# Reshaping a nanobody against a bacterial nucleotidyltransferase family protein

Our target is a bacterial protein of the nucleotidyltransferase family, possibly a single domain of it.

Target sequence: MKPAQTRHDVLDRLATNWSAIHARGVDRLGLFGSFARDDAHAHSDVDLLVYFRPDEKTYANLFELSERLKALLGRKVELVTPESVSGELLARILEEVTDIAGPPGTTSATC

The site combines a helical stretch (Gly87, Glu88, Leu90, Ala91, Leu94 and Glu95), two strand residues (Arg28 and Tyr51) and a loop (Pro82, Glu83 and Val85). Facing it is a nanobody of 112 residues.

Starting binder: EVQLVESGGGLVQAGGSLRLSCVASGITVSKSAFAWYRQPPGNERDWVATIYEEYIFYADSVKGRFTVSRDNAKNTLYLQMNSLEPEDTATYYCWDIINKIWGQGTLVTVSS

The predicted pose of the binder on its target:
């Protein structure tokens, strides 16, 4: 596909393809980095925080997810799991992360 | 309004223990991510620990001595500090990562 250009483009492609992503063992997916900040440029990677379901975190699933997302977004994709980074880096990622079609926010329980 | 209030700081002898509390209001601790930071006198804030869902991380300098936990019923985050050393002297802050809220801090002084 053509390279994704904007934060909105990335979020839209991921949301539209969520069923296929979820079927590969992904429980939640978050966007961070330059696309999350909406300051990406022509050579920016797409940075994603990935949460696998416990029984589905395998090297095969990670590799296949990476290749599928690269094709979907037309860009290099950096996949990060919470346990693959330091706790200090995870804190900084979580400061800017935007969730994609994962579990909805649960703070508005009465809606 | 959203607030984080730290407590439990004080003066303790080297080798001693303290438990810090961070009480949240206006947010639910189980639905956010938190970090403990500390600011030694005259220095910048240093990362101490992160807790997010089942993931808990510690700085190398405190690993094995400090433990983070949550009590969702009391809407409170804890930092259990054991085997304290003078180098642990600092003002300790809790940080709500998602909502971007700092507590006001609690001073810990470890004497030799």
């Amino acid at each position: 596909m053509k390279p994704a250009q904007t934060r909105h483009d990335v979020l839209d492609r991921l949301a539209t393809n969520w069923s296929a992503i979820h079927a590969r063992g992904v429980d939640r997916l978050g966007l961070f980095g330059s696309f999350a900040r909406d300051d990406a440029h022509a050579h920016s990677d797409v940075d994603l925080l990935v949460y696998f379901r416990p029984d589905e975190k395998t090297y095969a699933n990670l590799f296949e997810l990476s290749e599928r997302l690269k094709a979907l977004l037309g860009r290099k994709v950096e996949l990060v799991t919470p346990e693959s980074v330091s706790g200090e880096l995870l804190a900084r990622i979580l400061e800017e992360v935007t969730d994609i079609a994962g579990p909805p926010g649960t703070t508005s329980a009465t809606c | 309004e959203v607030q984080l209030v730290e407590s439990g700081g004080g003066l303790v002898q080297a080798g001693g223990s303290l438990r810090l509390s961070c009480v949240a209001s206006g947010i639910t601790v189980s639905k956010s991510a938190f970090a403990w930071y500390r600011q030694p006198p005259g220095n910048e804030r240093d990362w101490v620990a992160t807790i997010y869902e089942e993931y808990i991380f510690y700085a190398d300098s405190v690993k094995g001595r400090f433990t983070v936990s949550r009590d969702n019923a009391k809407n409170t985050l804890y930092l259990q500090m054991n085997s304290l050393e003078p180098e642990d002297t600092a003002t300790y802050y809790c940080w709500d990562i998602i909502n971007k809220i700092w507590g006001q801090g609690t001073l810990v002084t470890v004497s030799s």

We number each chain sequentially, without an antibody scheme, and every change is made to the binder. The structures and binding effects, however plausible, are only computed predictions. Each design is built on the current lead and compared with it, beginning with our starting sequence.

## Y52S/F57K

We begin in CDR2. Binder Tyr52 hydrogen-bonds to target Arg28 and Tyr51 and touches Leu94, while Phe57 rests against the target's Glu83, Gly87 and Leu90. Predicted binding with Y52S/F57K worsens. The binder cannot be placed reliably, so we have no new contacts to read. Losing two aromatic rings probably costs too much buried surface.

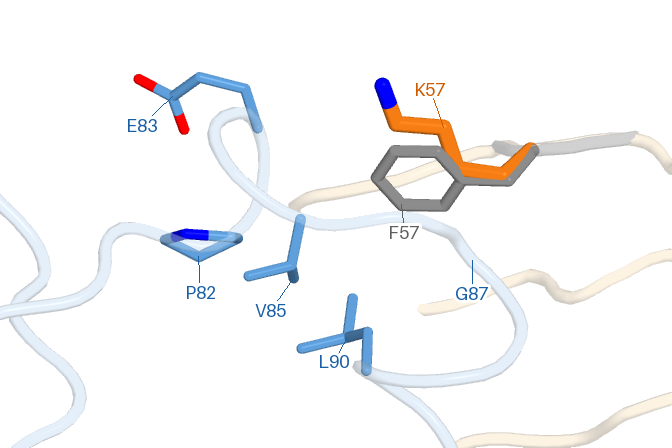
F57K, laid onto the earlier design's pose near target Glu83, Gly87 and Leu90, with the old side chain gray, the new one orange and the target's residues blue. Here and below, any dashes link polar atoms that lie close in one sampled model; the text counts only contacts that most of the models share.

## I97L

In CDR3, binder Ile97 sits against Ala91, Leu94 and Glu95 of the target helix. According to the prediction, I97L makes the binder worse at holding the target, and its position becomes uncertain. Leucine is similarly hydrophobic but branches one carbon farther out, so this spot may be sensitive to shape.

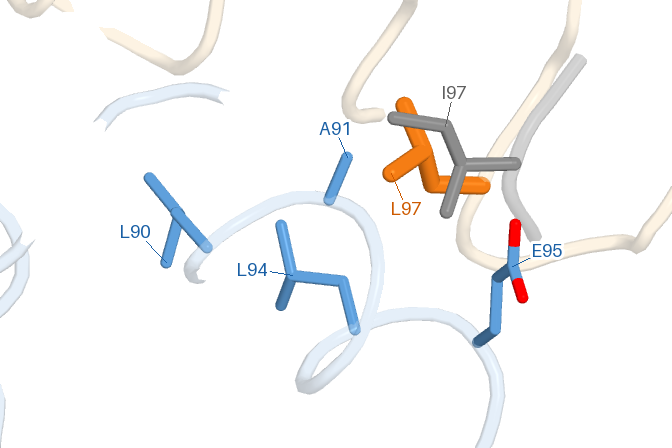
I97L beside target Ala91, Leu94 and Glu95.

## F57N/I98N

Binder Phe57 covers target Gly87 and Leu90, and Ile98 in CDR3 touches target Leu94. With F57N/I98N, the modelled binder appears to bind the target less tightly. No dependable pose emerges. Small polar amides are likely poor partners for these leucines, though either change could be responsible.

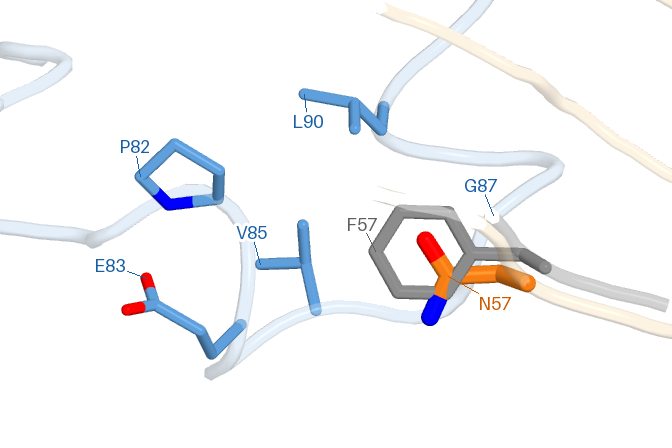
F57N near target Glu83, Gly87 and Leu90.

## Y55R/K100E

Binder Tyr55 in CDR2 leans on target Pro82, and Lys100 in CDR3 hydrogen-bonds to the backbone of target Glu95. The Y55R/K100E variant is predicted to leave this binder less able to bind the target. Its placement is again unclear. Glutamate cannot donate lysine's hydrogen bond and may be repelled by Glu95, but the arginine could also contribute.

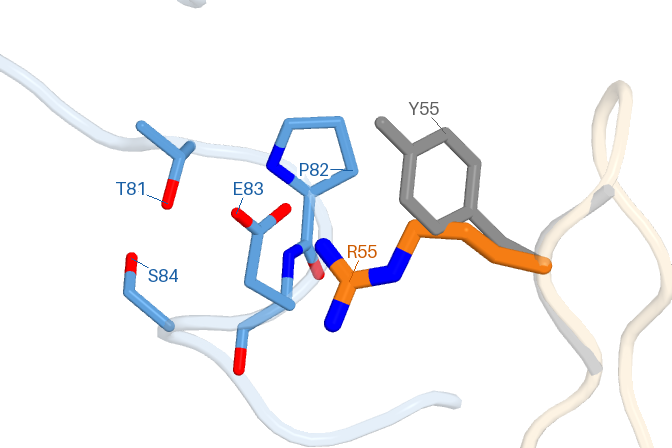
Y55R, laid onto the earlier design's pose near target Pro82 and Glu83.

## E53D/F57W

Binder Glu53 in CDR2 forms a salt bridge with target Arg28, and Phe57 lies over target Gly87. Computed binding with E53D/F57W worsens, leaving no trustworthy pose. Both changes preserve chemistry while altering size: aspartate may fall short of the arginine, or tryptophan may crowd the helix.

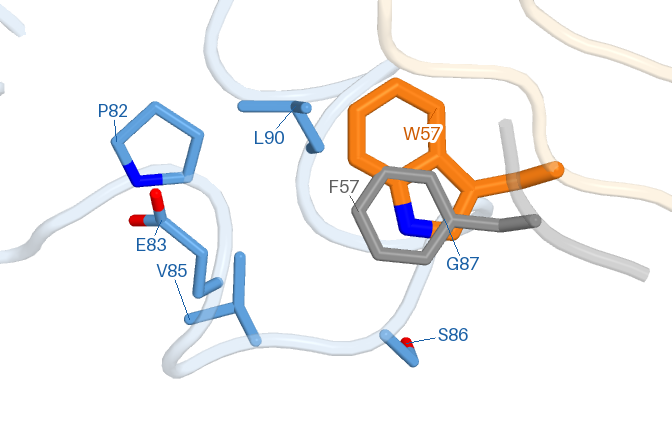
F57W near target Pro82, Gly87 and Leu90.

## Y55S/I98Y

Binder Tyr55 contacts target Pro82, and Ile98 contacts target Leu94. According to the prediction, Y55S/I98Y makes the binder much better at holding the target. It becomes the current lead, and we carry both changes forward.

Ser55 only grazes target Tyr51 and Glu83, while Tyr98 stays against Leu94. Their neighbors adjust: binder Tyr52 loses its hydrogen bond to target Tyr51 but reaches Pro82 and Leu90, and binder Glu53 now touches Tyr51. The new ring may cover Leu94 better, or the serine may let CDR2 settle. We cannot divide the credit.

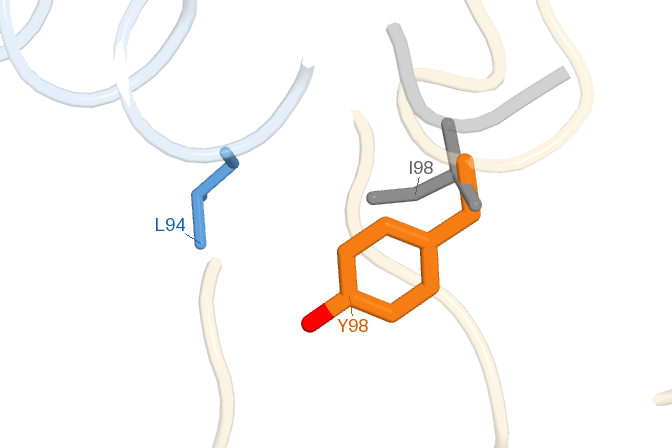
I98Y beside target Leu94.

## F57K

In the current lead, binder Phe57 touches target Pro82, Glu83, Gly87 and Leu90. With F57K alone, the modelled binder appears to bind the target less tightly.

Lys57 keeps contact with Gly87 and Leu90 and hydrogen-bonds to the backbone of target Pro82 and Val85, while binder Glu53 loses touch with target Tyr51. Notice that extra hydrogen bonds need not help. They probably fail to repay the loss of a flat ring and the cost of stripping water from a charge.

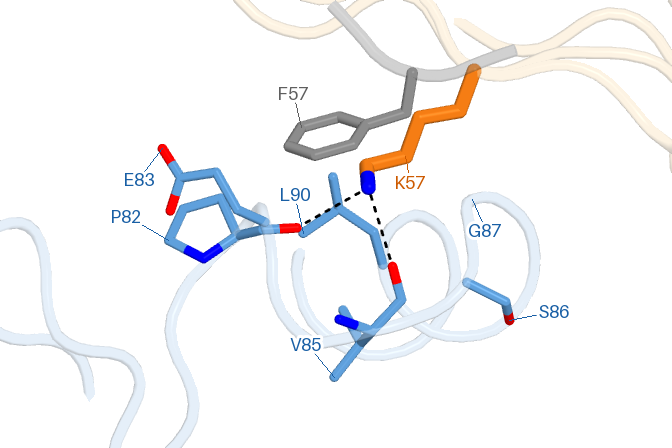
F57K among target Pro82, Val85, Gly87 and Leu90.

## Y52E/I97F

Binder Tyr52 now nestles among target Leu49, Tyr51, Pro82, Leu90 and Leu94, and Ile97 meets target Ala91, Leu94 and Glu95. The Y52E/I97F variant is predicted to leave this binder far less able to bind the target. We get no reliable pose. A charge in that hydrophobic hollow, excess bulk against the helix, or both could explain it.

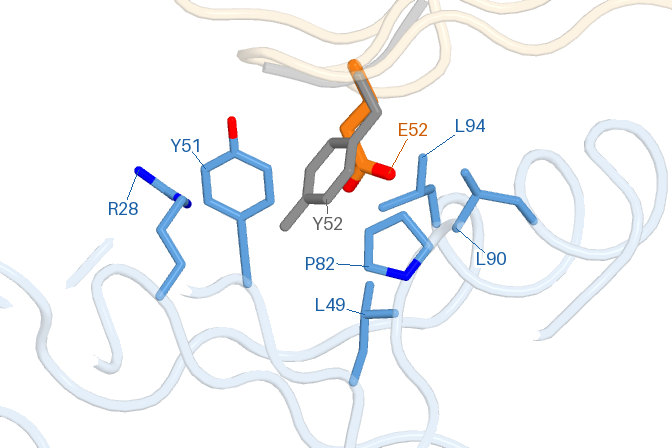
Y52E, laid onto the earlier design's pose among target Tyr51, Pro82, Leu90 and Leu94.

## I97P

Here only binder Ile97 changes, at its contact with target Ala91, Leu94 and Glu95. Predicted binding with I97P worsens sharply, and the binder's placement is uncertain. Proline has less reach and constrains the backbone, so it may distort CDR3. Like the leucine result, this suggests that isoleucine's particular shape matters.

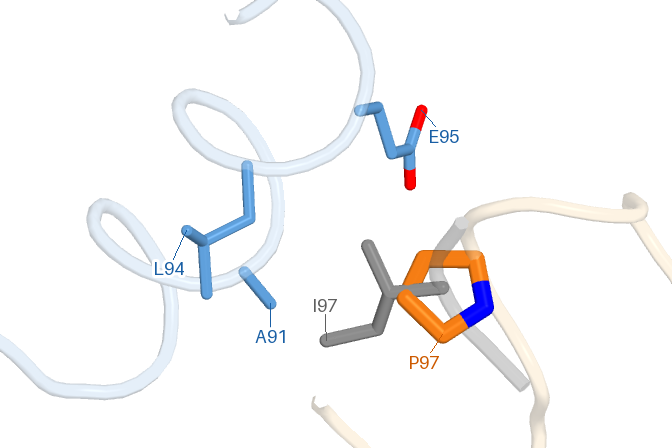
I97P, laid onto the earlier design's pose beside target Ala91, Leu94 and Glu95.

## F57H/Y98I

Binder Phe57 spans the target's loop and helix, from Pro82 to Leu90, and Tyr98, which here reverts to isoleucine, touches target Leu94. According to the prediction, F57H/Y98I makes the binder much worse at holding the target. The pose is unresolved. The result fits a useful role for Tyr98, but the smaller, more polar ring at 57 could equally explain it.

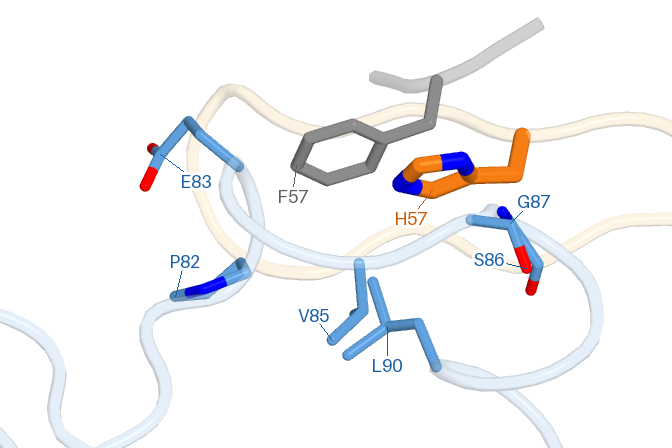
F57H near target Pro82, Gly87 and Leu90.

## Y52R/N99S

Binder Tyr52 occupies the hollow by target Tyr51, Leu90 and Leu94, whereas Asn99 in CDR3 has no lasting target contact. With Y52R/N99S, the modelled binder appears to bind the target far less tightly, and no clear pose forms. Arginine is the likelier cause, bringing positive charge among leucines and near target Arg28, although Asn99 might help shape its loop.

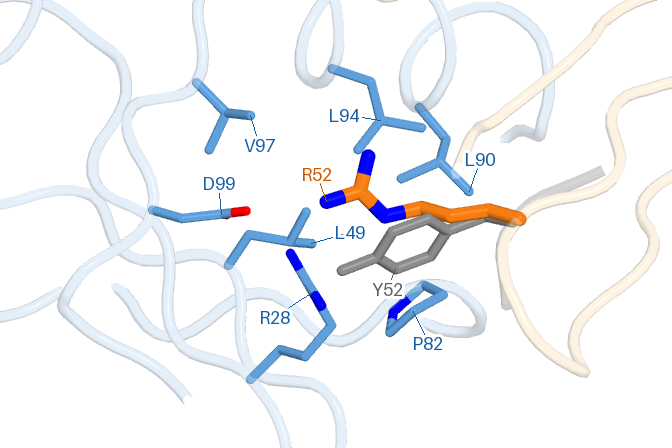
Y52R, laid onto the earlier design's pose near target Arg28, Leu49, Leu90 and Leu94.

## Y52H/S55W

Binder Tyr52 fills that same hollow, and Ser55 just brushes target Tyr51 and Glu83. The Y52H/S55W variant is predicted to leave this binder better able to bind the target. It becomes the current lead, retaining Tyr98.

His52 hydrogen-bonds to target Tyr51 and touches Leu94, while Trp55 lies against Tyr51 and Pro82. Binder Glu53 gives up its contact with Tyr51, and Phe57 its contact with Pro82. The pair may be complementary, with a smaller ring supplying a hydrogen bond and a larger one covering the neighboring surface. Neither is tested alone.

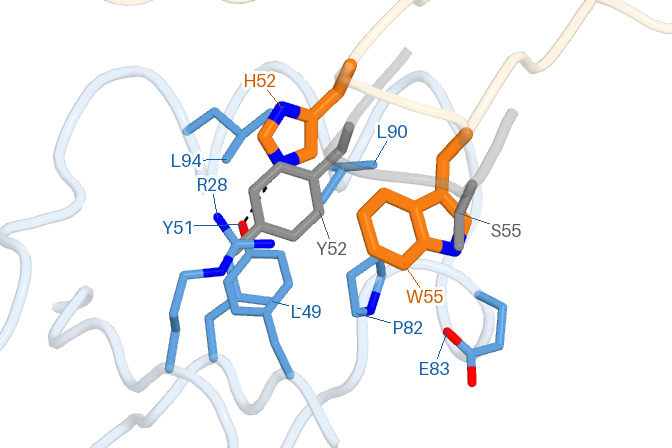
Y52H/S55W near target Tyr51, Pro82, Leu90 and Leu94.

## W95Y

Binder Trp95 in CDR3 both touches and hydrogen-bonds to target Glu95. Computed binding with W95Y improves, and this design becomes the current lead. Tyr95 keeps both interactions, so the contacts alone do not explain the gain. Its hydroxyl may meet the glutamate at a better angle.

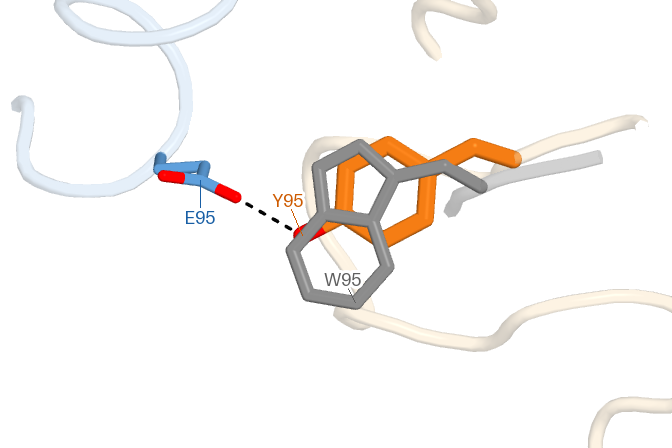
W95Y beside target Glu95.

## H52V/K100L

Binder His52 hydrogen-bonds to target Tyr51 and also touches Leu90 and Leu94. Binder Lys100 lies along target Glu95, bonding to its backbone. According to the prediction, H52V/K100L makes the binder much worse at holding the target.

Val52 reaches only Leu94, and Leu100 touches Glu95 without a hydrogen bond. Binder Tyr98 gains a bond to target Arg28, but that apparently cannot offset two lost polar anchors and a less filled hollow.

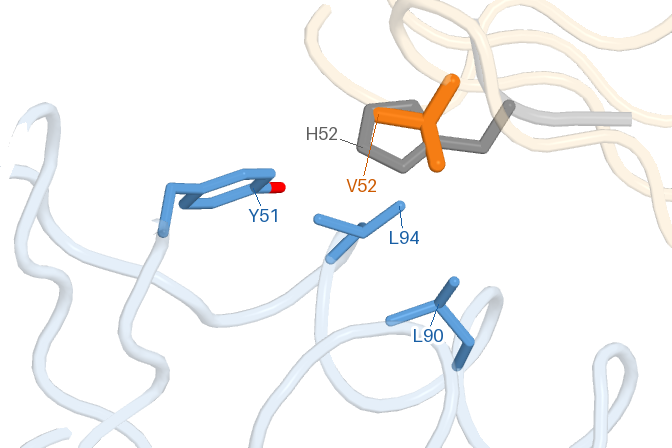
H52V near target Tyr51, Leu90 and Leu94.

## E53M

Binder Glu53 still holds its salt bridge to target Arg28. With E53M, the modelled binder appears to bind the target far less tightly.

Met53 touches the arginine but has no charge to pair with it. Binder Thr50 also loses its close fit against target Gly87, and His52 slips from Leu90. This single change suggests that the salt bridge helps seat CDR2 as a whole.

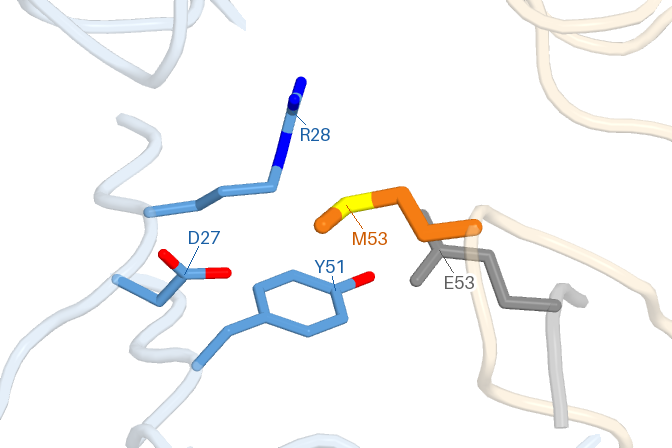
E53M near target Asp27, Arg28 and Tyr51.

## H52L/Y95H

Binder His52 hydrogen-bonds to target Tyr51, and binder Tyr95 both bonds to and rests against target Glu95. The H52L/Y95H variant is predicted to leave this binder far less able to bind the target.

Leu52 touches target Tyr51, Pro82, Leu90 and Leu94 but makes no hydrogen bond. His95 keeps its bond to Glu95, yet neither it nor Lys100 fits closely against that residue now. Hydrophobic contact at 52 apparently cannot make up for these combined losses.

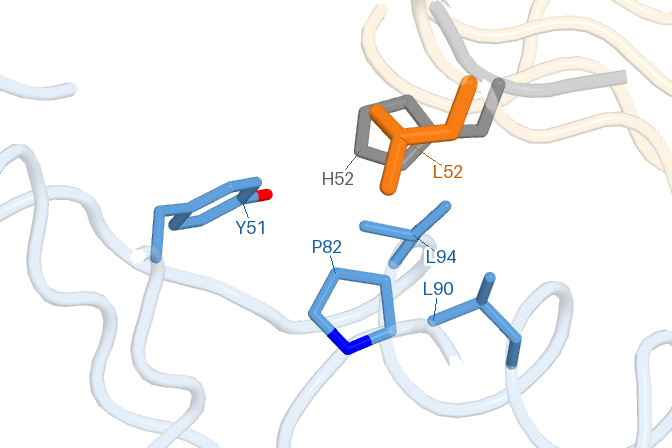
H52L among target Tyr51, Pro82, Leu90 and Leu94.

## What this target wants

Our best design carries Y52H/Y55W/W95Y/I98Y relative to the start. Its interface is confidently modelled, and its predicted binding is far better.

Final binder: EVQLVESGGGLVQAGGSLRLSCVASGITVSKSAFAWYRQPPGNERDWVATIHEEWIFYADSVKGRFTVSRDNAKNTLYLQMNSLEPEDTATYYCYDIYNKIWGQGTLVTVSS

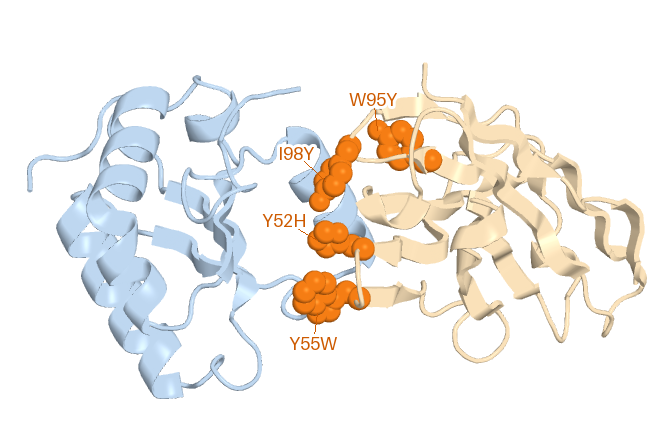
The final complex, with the target pale blue, the binder pale orange and the side chains that differ from the start as orange spheres.

In CDR2, the predictions favor a negative charge at binder position 53, with glutamate pairing with target Arg28, and phenylalanine at 57 over target Gly87 and Leu90. They favor histidine at 52, bonding to target Tyr51, together with tryptophan at 55 against Tyr51 and Pro82. Binder Thr50 and framework Trp47 also meet target Gly87, but are never varied.

In CDR3, they favor isoleucine at 97 against the target helix, and tyrosine at 95 and lysine at 100 as hydrogen-bond partners for target Glu95. Tyrosine at 98 over target Leu94 is favored too, though never isolated.

The clearest things to avoid are removing the charge at 53, reshaping 97 and putting lysine at 57. Paired changes also argue against charged or purely aliphatic residues at 52, other substitutes at 57, and replacing Lys100. Overall, the predictions favor closely fitted rings and hydrophobic side chains over the target's leucines, with polar anchors at its Arg28, Tyr51 and Glu95.